Biochemist: The target is host attachment protein from Pseudomonadota: MTIIYPHTALIGVADGGGAKFFRNPGQGGSLALQAEGDFQPAHGACNSPAGHRPPGEPSKETQEAAFAKQLANELYRRAHIADFAALVLIADPQTLGQIRPSLHKEVQSRMISEHAKTLIKASIKDIERSLS

The starting antibody Fv, numbered sequentially along each chain, is: VH: QVQLQQSGAELVKPGASVKLSCTPSGFTIEQGIVQWVKQRPEQGLEWIGRIDPLRGVIKYDPKFQGKATITADTSSNTAYLQLSSLTSEDTAVYYCASVVRVTKGSKLSLYWGQGTTVTVSS VL: DIEMTQSPSSLGVSVGEKVTMSCKSSQNLYDRYIPPFVLAWYQQKPGQSPKLLIYWASNRFSGVPDRFTGTGSGTDFTLTISSVKAEDLAVYYCQQNSFDSSTFGAGTKLELK

Predicted complex (target, then binder):
């Protein structure tokens, strides 16, 4: 047990189109994550049609960038109401690269670890294994 | 029942100092982020500052720097406001209020103390 | 320093009236993440602690009746009470509440005509 995840931590698992939040309500050495729910953004971005896509549907990169900003906004909102004191982010490298520059300094200051892994569809047990 | 209990009324002389307390029940001081608010008789609310005991972060309104000192003591589970060099302008009710960190959800949890009256009288 | 200006300073009403009151900040309360950010409304009755009504300009706090509505963005914010009840007679304060600082307005007193 070399990493301790406090009960005040919010654990976010994301990819370019979705995010799930978890908590570790236990104390001490073992992870026992509890799911808190999926992040539900207001809606996806749709302002730039692409050549191969149905009319009016934005490119994948544009949708992923918009989602990353919406996730950063949710993390800001939660930090502002003291919903967490520590943050753990787990996402693929491309998603992390889009989220990181959008994070407010007050959110960044709460980050205790960042994991470049694709776990959005993983079970809680697999997420726990990846964090240990 | 969750609440914040503040210390009793204070009658003090000009030039003295006073230390006010704010003690949660139903949560620990580390779960809270405590702010202090001043209200002079028949006047509005003035924000003094805020402490996050868990993160060790303290912020003050510039008007209260040098006048107010905000602290928290986890062993006594209490937040404090110390006011120095008291004048008649410091006669007021002082409130503490705390946002409480929850382990679930994104809803705001906020509690106010009952207020402590400080009277500075020559 | 951010100043919060409330108007009117007092407002006479009858039970059942719709009322609005205004809060203006000296600086845009823009935060690219949550518009209109960090703006709260409080109610305070004589001898009582302030009671939170609205946070983030438009979110009702737990237990607050839906007759209370907050709106606005940027520098201009409004609290609306759709049908005033006798229990709503109080002083109402707006507050900007950022990570770095906080400022209250001077208040709007809601009183019976």

Structural biologist: All structures and binding changes here are computed predictions, not measurements.

Biochemist: The first trial makes light D31N and Y55F. Is predicted binding tighter or looser than for the start, our reference?

Structural biologist: Far looser. In the reference, light D31 grazes target H104, and framework residue light Y55 has no consistent partner. The variant cannot be placed reliably, and such sparse contacts don't explain why.

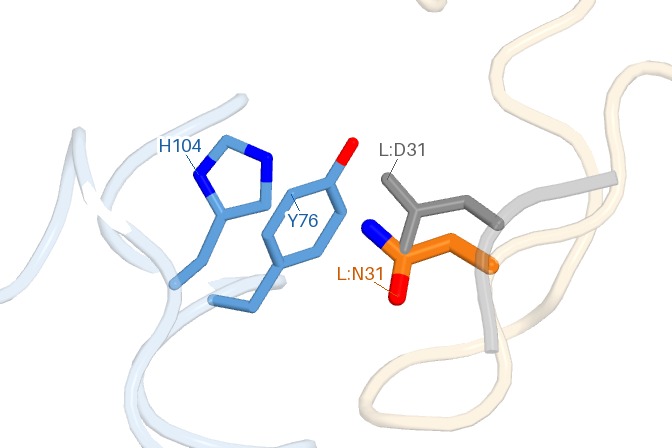
Light D31N overlaid on the reference pose near target Y76 and H104, with the old side chain gray, the new orange and target residues blue. Here and below, any dashes link polar atoms that lie close in one sampled model; a bond that most other predictions lack is treated as absent in the text.

Biochemist: Do heavy R55D and K107M with light I34T make the modelled association less stable?

Structural biologist: Yes, much less, leaving no dependable pose. Heavy R55 lies against target A85 and R110 and hydrogen-bonds to S109. Heavy K107 skims target I81, and light I34 rests on target Y76. Aspartate might seem suited to target R110, but shortening heavy R55 and light I34 may sacrifice packing.

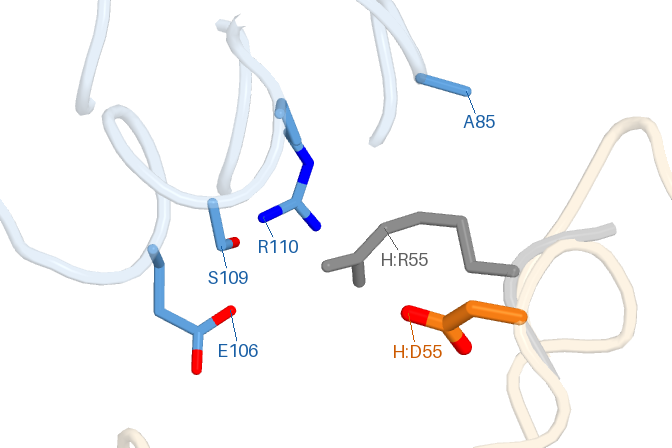
Heavy R55D overlaid on the reference pose near target A85, S109 and R110.

Biochemist: I need a binder at least as good as the reference. Do heavy V99Y and G105L with light Y33K clear that bar?

Structural biologist: No, the prediction falls far short, with placement uncertain. Light Y33 contacts target A72, N73, S102 and H104, hydrogen-bonding to the backbone of the last two, and lysine probably cannot substitute. Added bulk could also crowd heavy V99's spot by target I81 and A82, or disturb heavy G105's backbone bond to target E36.

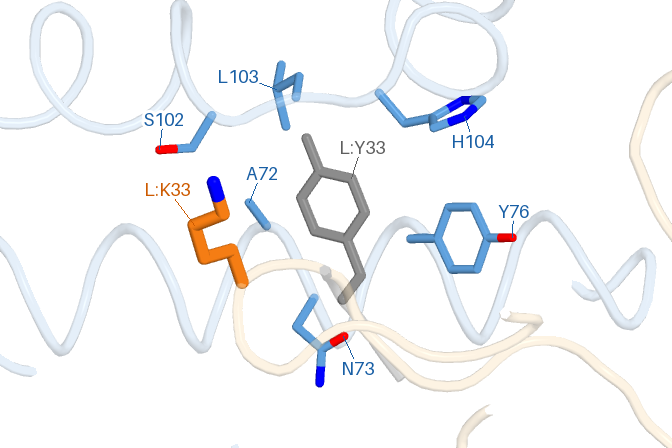
Light Y33K overlaid on the reference pose near target N73, S102 and H104.

Biochemist: Heavy K104E with light F99W would impair recognition. True?

Structural biologist: True, predicted recognition suffers severely, and no convincing pose emerges. Light F99 nestles among target Y76, A79, H80 and E106, where tryptophan may be too large. Heavy K104 brushes target E36, which could repel glutamate. The start remains the reference.

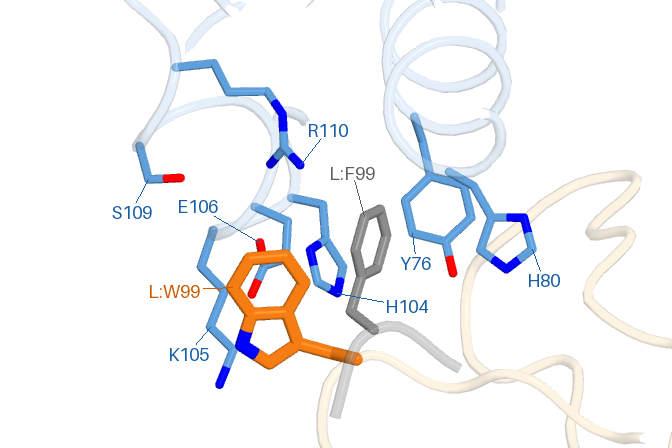
Light F99W overlaid on the reference pose near target Y76, H80 and E106.

Biochemist: With heavy S106I and light P35S, is predicted binding tighter or looser?

Structural biologist: Tighter. Heavy S106, in CDR-H3, only grazes target I81, whereas isoleucine packs against target R78, plausibly along its hydrocarbon stem. Light 35 has no lasting contact either way, though it could affect loop shape. Both edits enter the reference.

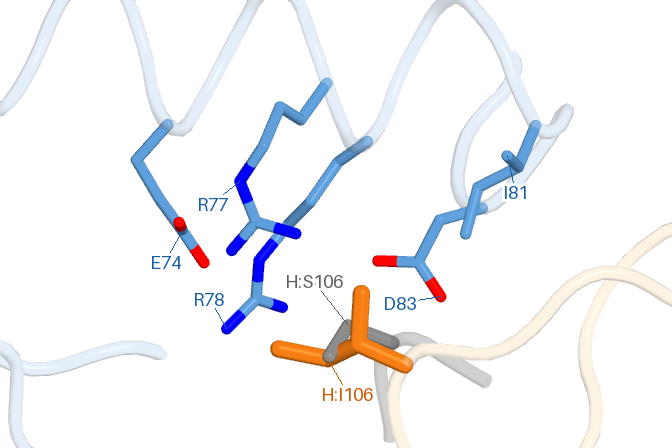
Heavy S106I near target R78 and I81.

Biochemist: Do heavy K104R and light V38F destabilize the association?

Structural biologist: Yes, it is predicted to be less stable. Light F38 keeps valine's contact with target H80 and adds Y76, while heavy 104 goes from unengaged to brushing target E36. However, light D100 loses its salt bridge to target K105, which may outweigh those gains.

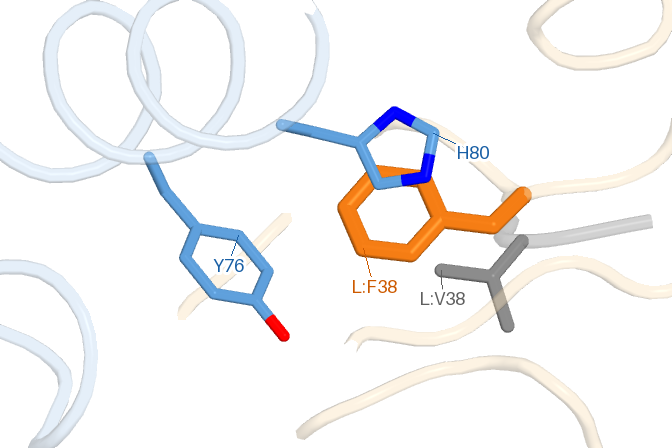
Light V38F near target Y76 and H80.

Biochemist: Do heavy Q31D and V99K with light V38F at least match the reference?

Structural biologist: Yes, they surpass it in the prediction. Heavy 31, previously free, now hydrogen-bonds to target H7 and leans on T8. Heavy 99 trades glancing contacts for a hydrogen bond to target H80's backbone, probably thanks to lysine's reach. Light F38 again meets target Y76 and H80.

The pose shifts, pairing heavy D52 with target R110 and heavy R55 with target E106. Light D100's bridge is lost again, so that loss is tolerable here. All three edits carry forward, with no way to apportion credit.

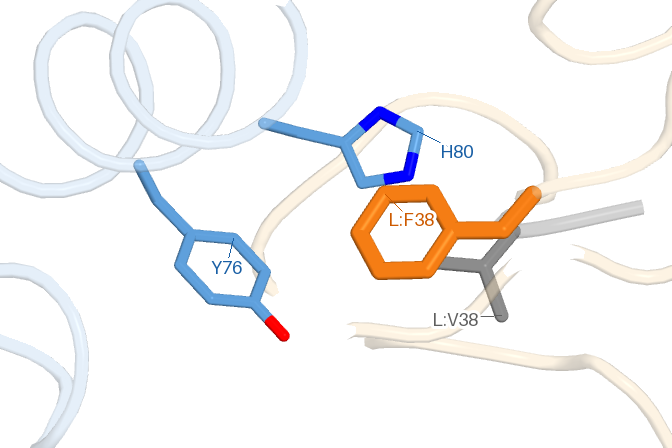
Light V38F beside target Y76 and H80.

Biochemist: Heavy D52L with light N97S would impair recognition. True?

Structural biologist: Not true; predicted recognition improves. Heavy 52 exchanges its salt bridge for packing against target A85 and R110, suggesting this patch welcomes a nonpolar side chain. Light S97 keeps the backbone hydrogen bond to target H80 and adds another. Nearby, heavy I33 settles onto target A82, and heavy R50 replaces heavy R55 as target E106's partner. Both edits join the reference.

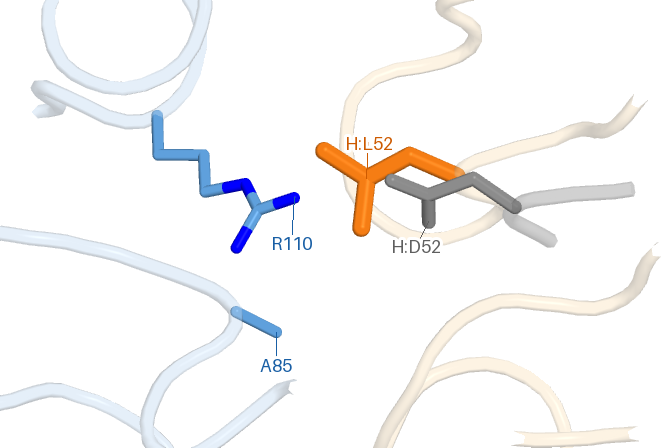
Heavy D52L near target A85 and R110.

Biochemist: Is heavy K104R with light D31E and I34N predicted to bind tighter or looser?

Structural biologist: Neither; computed affinity roughly matches the reference, which stays. Heavy R104 gains a hydrogen bond to target Q34. Light 31 and 34, formerly skimming target H104 and N73, now hydrogen-bond to target Y76 and R77, respectively. These bonds may merely repay the cost of displacing water.

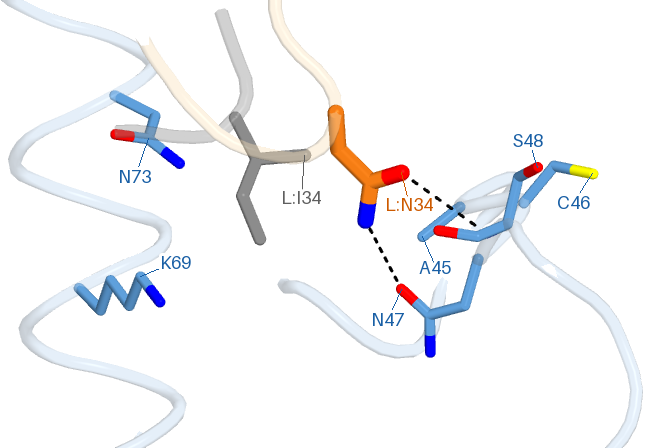
Light I34N near target K69 and N73.

Biochemist: Do heavy L54F and K104R make the association less stable?

Structural biologist: No, modelled stability is about the same, so neither is kept. Heavy F54 adds target P6 to leucine's contacts with target A85 and A86, while heavy R104 merely skirts target Q34 to E36. Lost packing at heavy R55 and light F99 may cancel any gain.

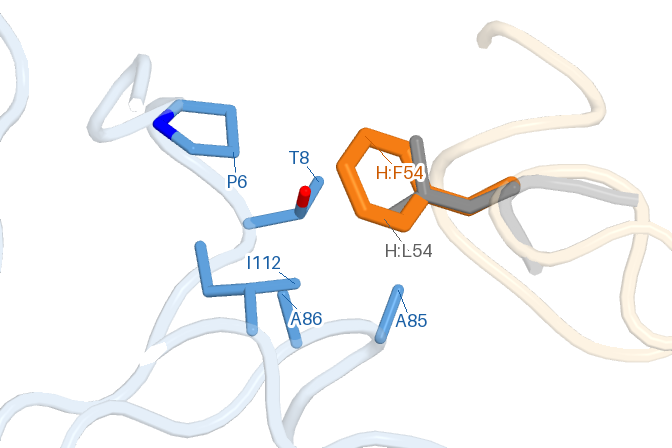
Heavy L54F near target P6, A85 and A86.

Biochemist: Does heavy L54F with heavy V57I clear the reference's bar?

Structural biologist: Yes, it is a predicted match, though it doesn't replace it. The ring again reaches target P6, and isoleucine firms up valine's faint contact with target S109. Light F99 again leaves target Y76 and A79, possibly offsetting both.

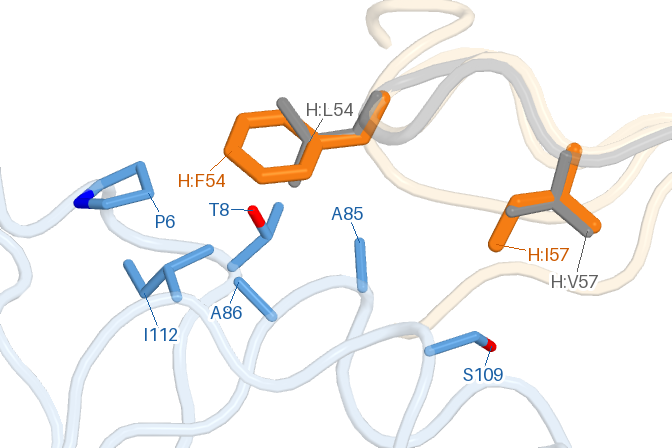
Heavy L54F and V57I near target P6, A85 and S109.

Biochemist: Heavy I33S with heavy K104R would impair recognition. True?

Structural biologist: True, predicted recognition is impaired. Serine loses isoleucine's packing against target A82, and heavy 104 has no persistent partner before or after. Since heavy K104R also appears in neutral trials, the lost hydrophobic contact is the likelier cause.

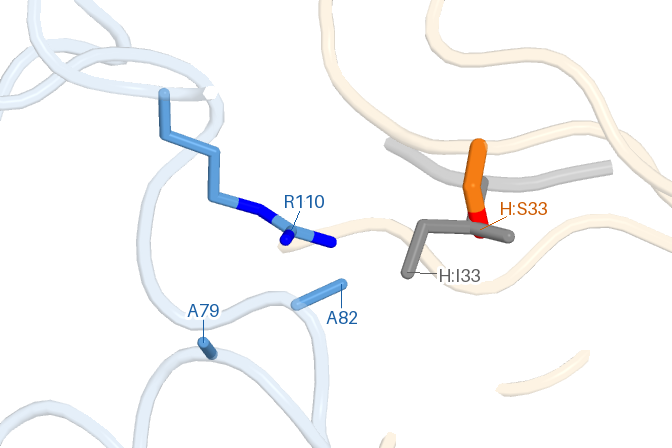
Heavy I33S near target A79, A82 and R110.

Biochemist: With heavy K59Q and light W56G, is predicted binding tighter or looser?

Structural biologist: Far looser, with no trustworthy pose. Light W56 lies against target R77 and I81 and hydrogen-bonds to H80, and glycine removes that whole side chain. Heavy K59, although near the positive target K105, forms a salt bridge with target E106 that neutral glutamine cannot. Either loss could matter.

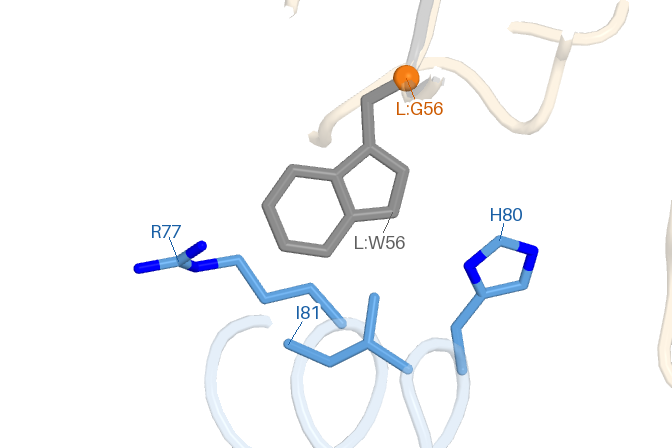
Light W56G overlaid on the reference pose near target R77, H80 and I81.

Biochemist: Do heavy E30N and L54Y destabilize the association?

Structural biologist: No, computed stability is about the same, and the reference stands. Heavy 30 stays marginal beside target A85. Tyrosine at heavy 54 adds target P6, as phenylalanine does, again without evident benefit.

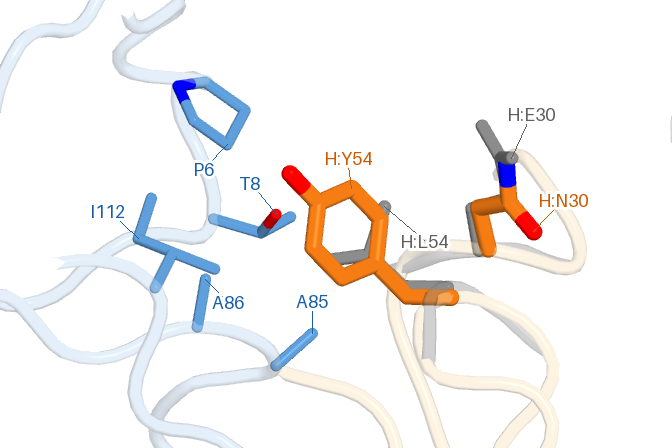
Heavy L54Y and E30N near target P6, A85 and A86.

Biochemist: Which design is best overall?

Structural biologist: The one carrying heavy Q31D, D52L, V99K and S106I with light P35S, V38F and N97S, predicted to bind far better than the start: VH: QVQLQQSGAELVKPGASVKLSCTPSGFTIEDGIVQWVKQRPEQGLEWIGRILPLRGVIKYDPKFQGKATITADTSSNTAYLQLSSLTSEDTAVYYCASKVRVTKGIKLSLYWGQGTTVTVSS VL: DIEMTQSPSSLGVSVGEKVTMSCKSSQNLYDRYISPFFLAWYQQKPGQSPKLLIYWASNRFSGVPDRFTGTGSGTDFTLTISSVKAEDLAVYYCQQSSFDSSTFGAGTKLELK

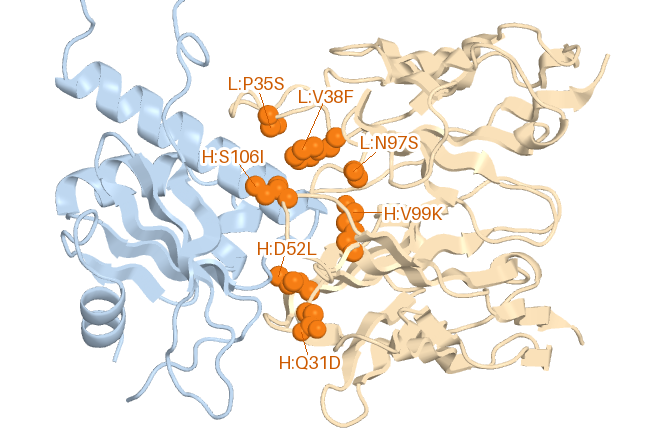
The final complex, with the target pale blue, the binder pale orange and side chains that differ from the start as orange spheres.

Biochemist: What does this target want from a binder?

Structural biologist: The predictions favor covering the target's helix from Y76 to I81 with aromatics at light 38, 56 and 99 and aliphatic side chains at heavy 106 and 108. Target H80 takes hydrogen bonds from light W56, light S97 and heavy K99. Nonpolar heavy I33, L52 and L54 suit target A82, A85 and A86.

Around that core, they favor polar partners: heavy D31 for target H7, heavy R50 and K59 for target E106, heavy R101 for target E36 and D83, and light D100 for target K105.

Combined edits make individual blame uncertain, but the predictions argue against shrinking light W56 or heavy I33, enlarging light F99, putting lysine at light 33, or making heavy R55 acidic. Larger rings at heavy 54 and arginine at heavy 104 show no predicted advantage.